# Reading a minibinder's interface with a MerR family regulator

The target is a MerR family transcriptional regulator from Actinotalea.

Target sequence: MNYDIEVVELPPRPAAVVRRAKIRPDDVGAFVATAVGEVMTVVRRQGVLPAGPPFTRYGRSADGVLEVEVGVPTSAPVRDVGRVAAMELPGGRAVRTRHTGPYAGVGAAHEAVTHWMTQHGLAVRDLPWESYLDGPEVPRPRTDVVVPCQGVV

Starting binder sequence: MELRLDEYSTAEEIIEAARDYIENVPGASPERKKKALKALEAYERGIEKGEVEADPETVTALQVWILVLL

In silico complex, binder last:
Amino acid sequence: MNYDIEVVELPPRPAAVVRRAKIRPDDVGAFVATAVGEVMTVVRRQGVLPAGPPFTRYGRSADGVLEVEVGVPTSAPVRDVGRVAAMELPGGRAVRTRHTGPYAGVGAAHEAVTHWMTQHGLAVRDLPWESYLDGPEVPRPRTDVVVPCQGVV
Amino acid sequence: MELRLDEYSTAEEIIEAARDYIENVPGASPERKKKALKALEAYERGIEKGEVEADPETVTALQVWILVLL
């Protein structure tokens, strides 16, 4: 799997998300499915528009369990309702690559970005995310991996 | 009305449940329903051709994309 890795400058973007702390990796899929429904309900009821592909943003909490944020970028900030919260995807310098293939294979893109960042003196600045550009009807769907970055001191 | 495609076992059941949801969901415009149905039909054809699998990750993605399109 060959990855074309680039450094980009991103605008900060409003987004609506549902967050889950202390989630086990095996539970992430069920959470994503439920969370998107909650997010889209709030976004549409507030007259706000999705402004980009759905995404999953990953953190790691203590004890090896995950923190995840699932949502969409929005045309304007939403008002927080229930578990749905407004947030801002970080702007600034980021490393980005595109995975074309099964969603299950996206880990290779993360590994390639991590290796590339080490080779180029870049460190992670903020939590990475995956943006899903294509649905599963596409035989080789596109997924962007985005890692906010900074120079190693 | 809630879409839960992970409750179904076969691709045929998943596709039927998704179609029923799209056709009956209140508040979505005919244009958005049409877009969602076209995506579902493309998924169905991909399954039939063996180009797409109904594994847990693609089923989650199908649900995500239906909800985003509607």
């Amino acid at each position: 799997m060959n990855y074309d890795i680039e450094v980009v400058e991103l605008p900060p973007r409003p987004a609506a998300v549902v967050r889950r702390a202390k989630i086990r990796p095996d539970d992430v899929g069920a959470f994503v499915a439920t969370a998107v429904g909650e997010v889209m309900t709030v976004v549409r009821r507030q007259g706000v528009l999705p402004a980009g592909p759905p995404f999953t943003r990953y953190g790691r909490s203590a004890d090896g369990v995950l923190e995840v944020e699932v949502g969409v970028p929005t045309s304007a900030p939403v008002r927080d309702v229930g578990r749905v919260a407004a947030m801002e995807l970080p702007g600034g310098r980021a490393v980005r690559t595109r995975h074309t293939g099964p969603y299950a294979g996206v880990g290779a893109a993360h590994e390639a970005v991590t290796h590339w960042m080490t080779q180029h003196g870049l460190a992670v600045r903020d939590l990475p995310w995956e943006s899903y550009l294509d649905g599963p009807e596409v035989p080789r769907p596109r997924t962007d991996v985005v890692v906010p970055c900074q120079g190693v001191v | 009305m809630e879409l839960r495609l992970d409750e179904y076992s076969t691709a045929e059941e998943i596709i039927e449940a998704a179609r029923d949801y799209i056709e009956n969901v209140p508040g979505a415009s005919p244009e958005r329903k049409k877009k969602a149905l076209k995506a579902l039909e493309a998924y169905e054809r991909g399954i039939e051709k063996g180009e797409v699998e109904a594994d847990p990750e693609t089923v989650t993605a199908l649900q995500v994309w239906i909800l985003v399109l509607l």

All structures and binding effects here are computed rather than measured, and may be mistaken.

## The middle of the binder's third helix

The first design changes the starting binder, our initial reference, by the swap W65F. The binder's Trp65 lies against the target's Pro54 and its loop from Leu133 to Pro136, and forms a hydrogen bond with the backbone of Asp134. The swap is predicted to destabilize the complex greatly, and the model cannot place the binder reliably. Phenylalanine is aromatic too, but it is smaller and lacks the indole NH, so it probably gives up both surface contact and the hydrogen bond.

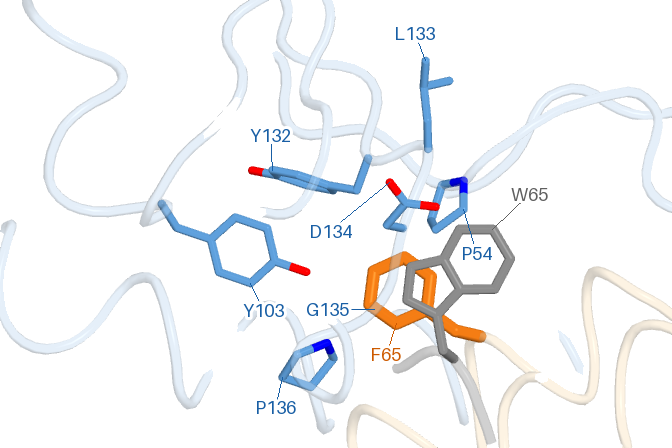
W65F beside the target's Pro54 and Tyr132 to Pro136, with the old side chain gray, the new one orange and target residues blue. In every panel, a dashed line is a polar contact in that particular model; a bond that most other predictions lack is treated as absent in the text.

Next comes E51V+V64I. The binder's loop residue Glu51 touches the target's Pro139, while Val64 sits among the target's Val32, Val36 and Pro54. Predicted binding is reduced, with no dependable arrangement to inspect. Isoleucine's extra carbon might crowd a snug site, but the loop swap could just as well be responsible.

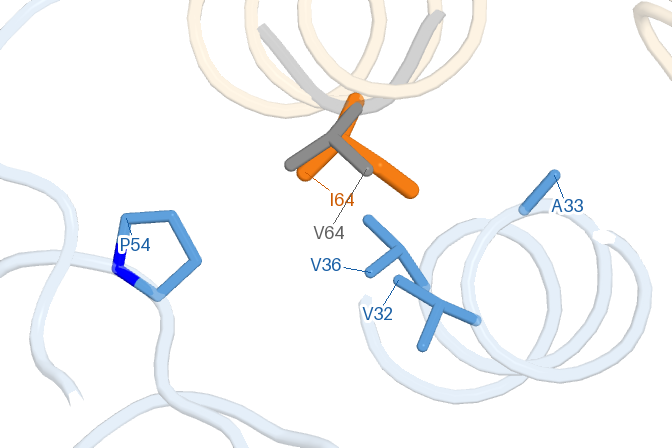
V64I, laid onto the reference's pose, near the target's Val32, Val36 and Pro54.

V64G alone removes the side chain that meets those same target residues. This design is less likely to bind, by the model, and its position on the target is uncertain. Glycine would leave the nonpolar patch uncovered, and its flexibility also tends to weaken a helix.

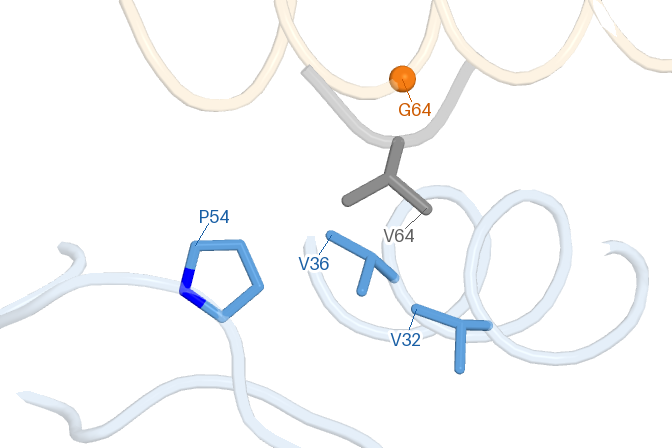
V64G with the target's Val32, Val36 and Pro54.

## Around the target's Glu137 and Gly37

In the binder's second helix, A39M replaces an alanine that only grazes the target's Glu137. Predicted binding is greatly improved, and this design becomes the reference. Met39 now rests against Glu137, although the binder's Trp65 loses touch with the target's Leu133. A long, flexible side chain can presumably reach the carbon stem of the glutamate across a gap that alanine leaves open.

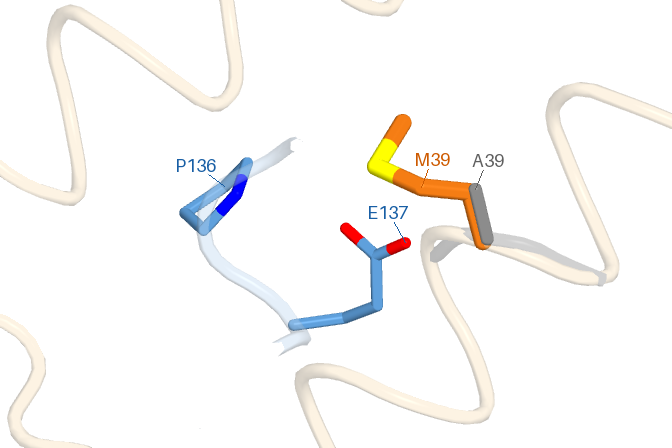
A39M next to the target's Pro136 and Glu137.

Back on the third helix, L67I alters a leucine lying over the target's Gly37. The swap is predicted to destabilize the complex. Ile67 adds contacts with the target's Val36 and Met40 and a backbone hydrogen bond to Arg44, but farther away the binder's Glu57 lets go of the target's Tyr103. Isoleucine branches close to the backbone, which may shift how the helix sits. Notice that a residue can gain neighbors while the design as a whole loses ground.

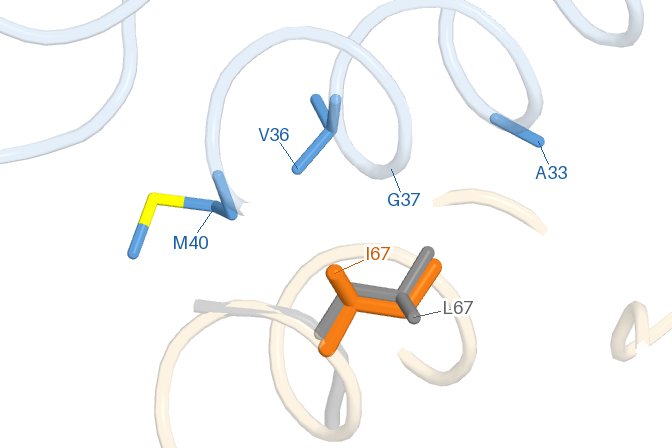
L67I with the target's Ala33, Val36, Gly37 and Met40.

L62K+L67Y changes both the binder leucine that covers the target's Pro136 and the one over Gly37. By the model, the result is far less likely to bind, and no clear docking position emerges. Lysine brings a charge to a nonpolar contact, and tyrosine may be too long for its space, but this design cannot separate the two effects.

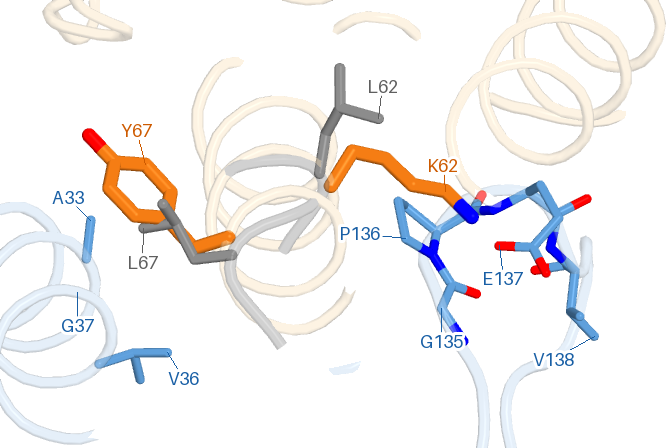
L62K+L67Y, laid onto the reference's pose, near the target's Val36, Gly37 and Gly135 to Val138.

## Near the target's Tyr103 and Pro136

The binder's Glu57 touches the target's Tyr103 and Ala104 and forms hydrogen bonds with their backbone. With E57S, predicted binding is essentially unchanged, so the reference stays. Ser57 hardly reaches either residue, while new binder contacts appear elsewhere: Thr58 with the target's Pro136, Thr60 with Val32, and Val68 with Met40. These may compensate, or the hydrogen bonds may be worth little because water can make them equally well.

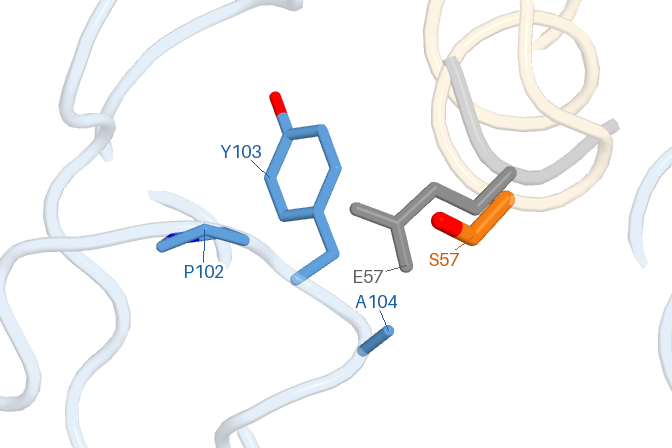
E57S beside the target's Pro102, Tyr103 and Ala104.

Y43I takes an aromatic ring out of the binder's second helix, where it lies along the target's Pro136 and Glu137. Predicted binding is sharply reduced. Ile43 still touches both residues, and the binder's Trp65 gains the target's Tyr132 and Leu133, but the binder's Glu51 and Leu62 lose Pro139 and Pro136, respectively. A flat ring often fits well against proline, and here it may also hold neighboring binder residues in place.

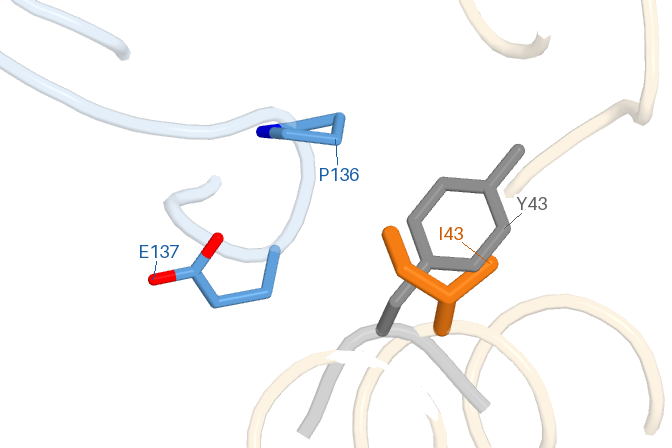
Y43I against the target's Pro136 and Glu137.

The binder's Leu62, another partner of the target's Pro136, is changed by L62P. This is predicted to destabilize the complex severely, and the model finds no trustworthy fit. Proline has no backbone NH to continue a helix's hydrogen bonding, so it probably distorts the third helix as well as removing the leucine contact.

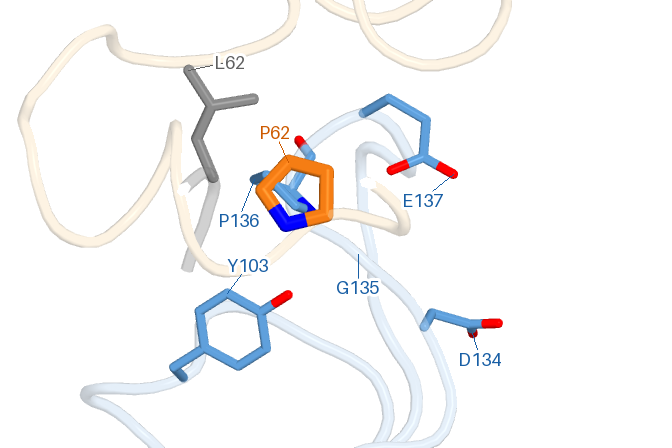
L62P, laid onto the reference's pose, near the target's Tyr103 and Asp134 to Glu137.

One residue earlier, A61M lengthens a binder alanine that touches the target's Tyr103 and Pro136. The design is more likely to bind, by the model, and takes over as the reference. Met61 keeps Tyr103 and trades Pro136 for Tyr132. The binder's Thr60 also meets the target's Val32, while Glu57 gives up its hydrogen bonds. Methionine's pliable, sulfur-containing chain suits aromatic rings, which likely explains the gain.

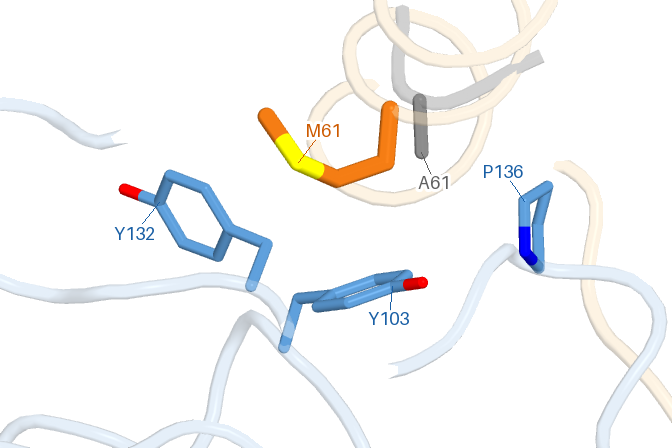
A61M with the target's Tyr103, Tyr132 and Pro136.

## The rim of the interface

In R32H+V68I, both binder positions face the target's Arg44. Arg32 touches it, bringing like charges together, and Val68 makes a backbone hydrogen bond to it while also contacting the target's Pro54. Predicted binding stays about the same, and the pair is not kept. His32 makes no lasting contact, whereas Ile68 retains valine's contacts and adds the target's Val36 and Met40. Less repulsion and more packing both sound helpful, so the contacts do not explain this result.

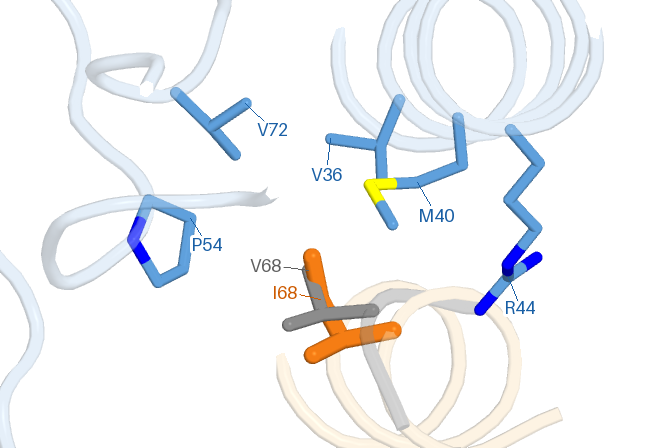
V68I among the target's Val36, Met40, Arg44 and Pro54.

Y43F removes just the hydroxyl from the binder's ring on the target's Pro136 and Glu137. The swap is predicted neither to stabilize nor to destabilize the complex appreciably, and the reference keeps its tyrosine. Phe43 holds both contacts, though the binder's Val52 slips off the target's Pro139. Read alongside Y43I, this suggests that the ring matters and the hydroxyl is dispensable.

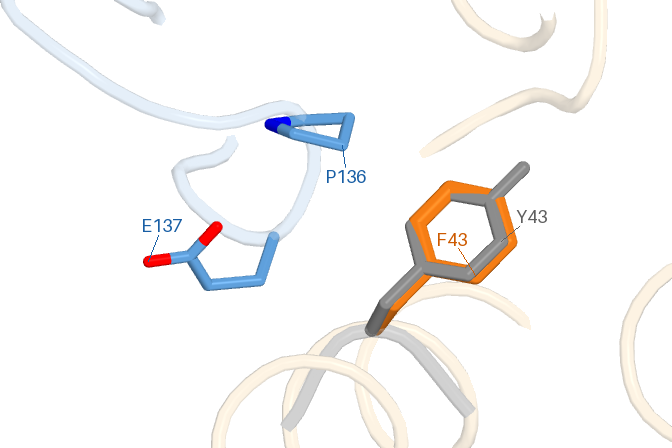
Y43F against the target's Pro136 and Glu137.

## Along the target's helix from Gly29 to Arg44

D6L+L67H combines a swap at the binder's loop residue Asp6, which only brushes the target's Ala30, with another at Leu67, over the target's Gly37. Together they are predicted to stabilize the complex, and both pass into the reference. Leu6 covers the target's Gly29 and Ala30, His67 spans Val36 and Gly37, and the binder's Val64 engages the target's Val32. Small residues leave a shallow surface that could suit either a nonpolar side chain or a compact ring. Neither swap is tested alone, so the credit belongs to the pair.

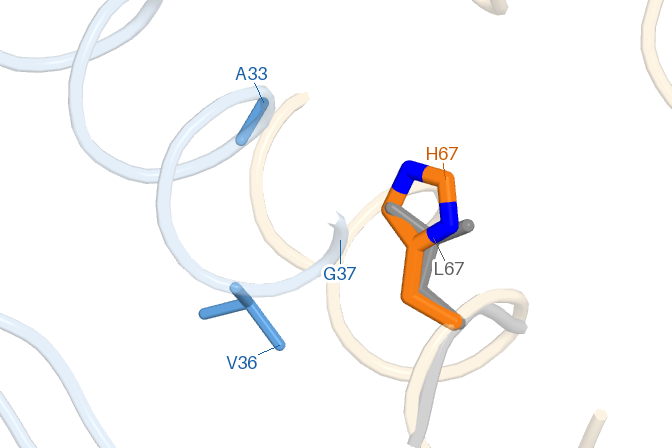
L67H over the target's Ala33, Val36 and Gly37.

R32V+T60V replaces the binder arginine next to the target's Arg44 and the threonine resting on the target's Gly29 and Val32. Predicted binding is much reduced. The binder's new Val32 has no steady partner, and Val60 keeps only Gly29. Hydrogen bonds appear from the binder's Asp55 and His67, but Leu6 leaves the target's Gly29 and Ala30, and Tyr43 leaves Pro136. The binder seems to sit differently, though either swap could be the cause.

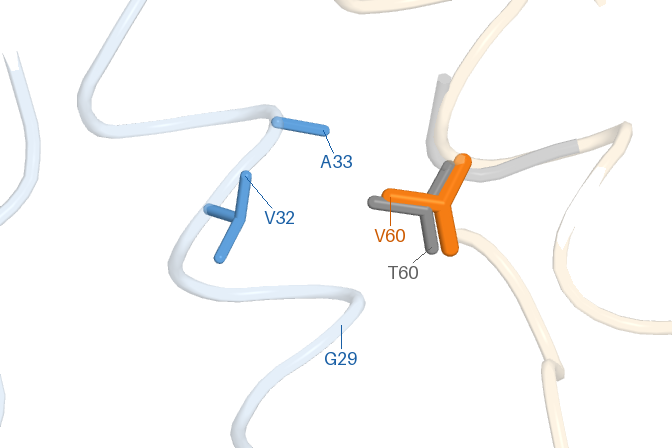
T60V near the target's Gly29, Val32 and Ala33.

## The third helix and its flanking loops

Just before the binder's third helix, D55G removes a side chain that skims the target's Ala104. By the model, this design is about as likely to bind as the reference, which remains in place. Gly55 has no consistent target contact. The binder's Glu53 picks up the target's Pro102, while Val52 and Thr58 lose their contacts. The aspartate apparently contributes little at this edge.

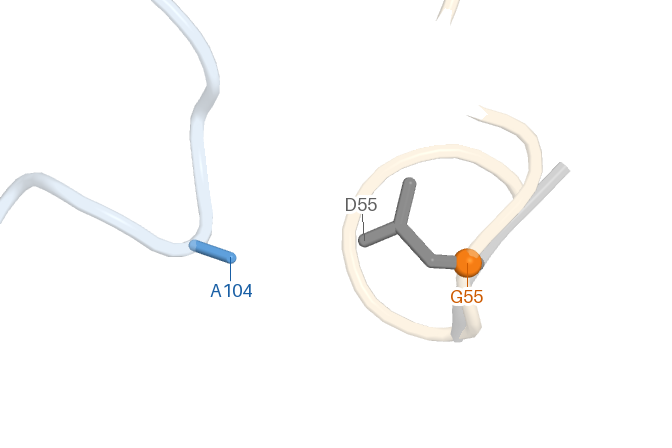
D55G beside the target's Ala104.

W65D+L70V alters the binder tryptophan bound to the target's Pro54 and Asp134 to Pro136, along with the terminal leucine, whose backbone forms a hydrogen bond with the target's Arg44. The pair is predicted to destabilize the complex strongly, leaving the binder without a well-defined position. Aspartate would strip away the ring and put a negative charge near the target's Asp134. Given W65F, that is the likelier cause, although L70V may contribute.

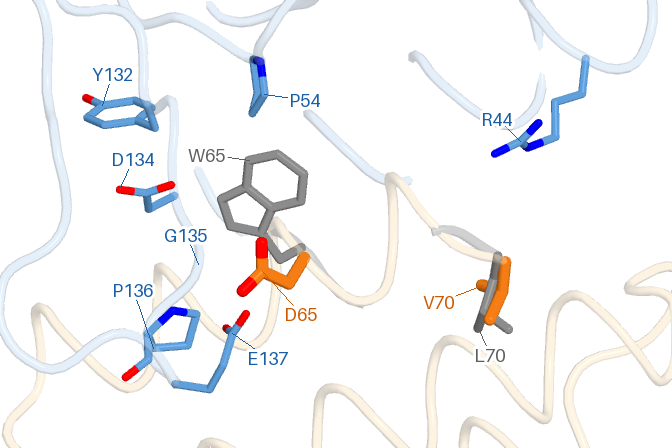
W65D+L70V, laid onto the reference's pose, near the target's Arg44, Pro54 and Asp134 to Glu137.

V64W puts the largest side chain where the binder's valine meets the target's Val32, Val36 and Pro54. Predicted binding is greatly reduced. Trp64 keeps those neighbors and reaches the target's Phe55, Thr56, Val70 and Tyr132. Meanwhile the binder's Leu6 loses the target's Gly29 and Ala30, and Met39 loses Pro136, although Met61 gains it. The bulky ring probably wedges the binder out of its better fit.

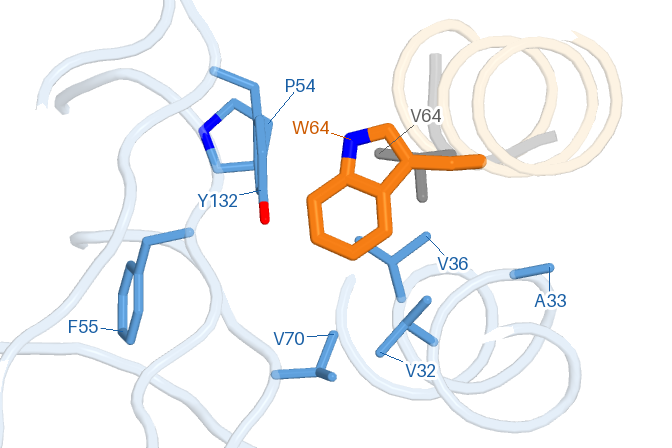
V64W among the target's Val32, Val36, Pro54, Phe55, Val70 and Tyr132.

## The whole interface

The best design carries D6L+A39M+A61M+L67H. The model places it confidently and finds it far more likely to bind than the starting binder.

Final binder sequence: MELRLLEYSTAEEIIEAARDYIENVPGASPERKKKALKMLEAYERGIEKGEVEADPETVTMLQVWIHVLL

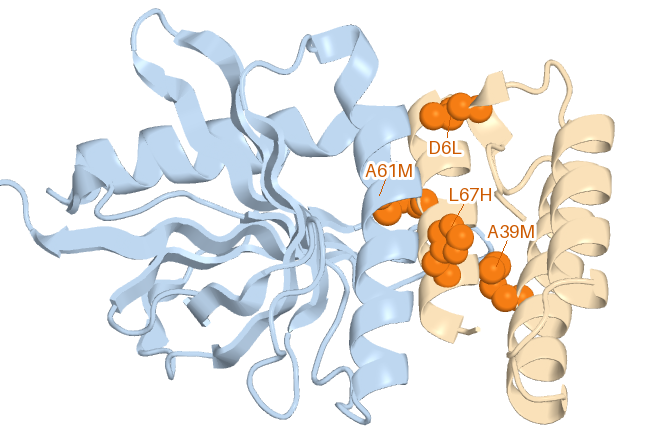
The final complex, with the target pale blue, the binder pale orange and the side chains that differ from the start as orange spheres.

The predictions favor a mostly nonpolar interface built around the binder's third helix. Tryptophan at binder position 65 supplies a broad ring and a hydrogen bond to the backbone of the target's Asp134. Position 64 does best with valine, apparently large enough to cover the target's Val32, Val36 and Pro54 without crowding them. Along the target's Pro136 and Glu137, the model favors an aromatic ring at binder position 43 and methionine at 39, with leucine retained at 62. Methionine at 61 reaches the target's Tyr103 and Tyr132, and the binder's Leu6 and His67 are favored as a pair along the target's helix.

Binder positions 55 and 57 look tolerant, and relieving the like-charge contact with the target's Arg44 brings no predicted gain in the combinations tried. The predictions argue against shrinking Trp65, losing the ring at 43, putting glycine or tryptophan at 64, proline at 62 or isoleucine at 67. They also disfavor the designs that place a charge at 62 or 65, though each of those carries a second swap.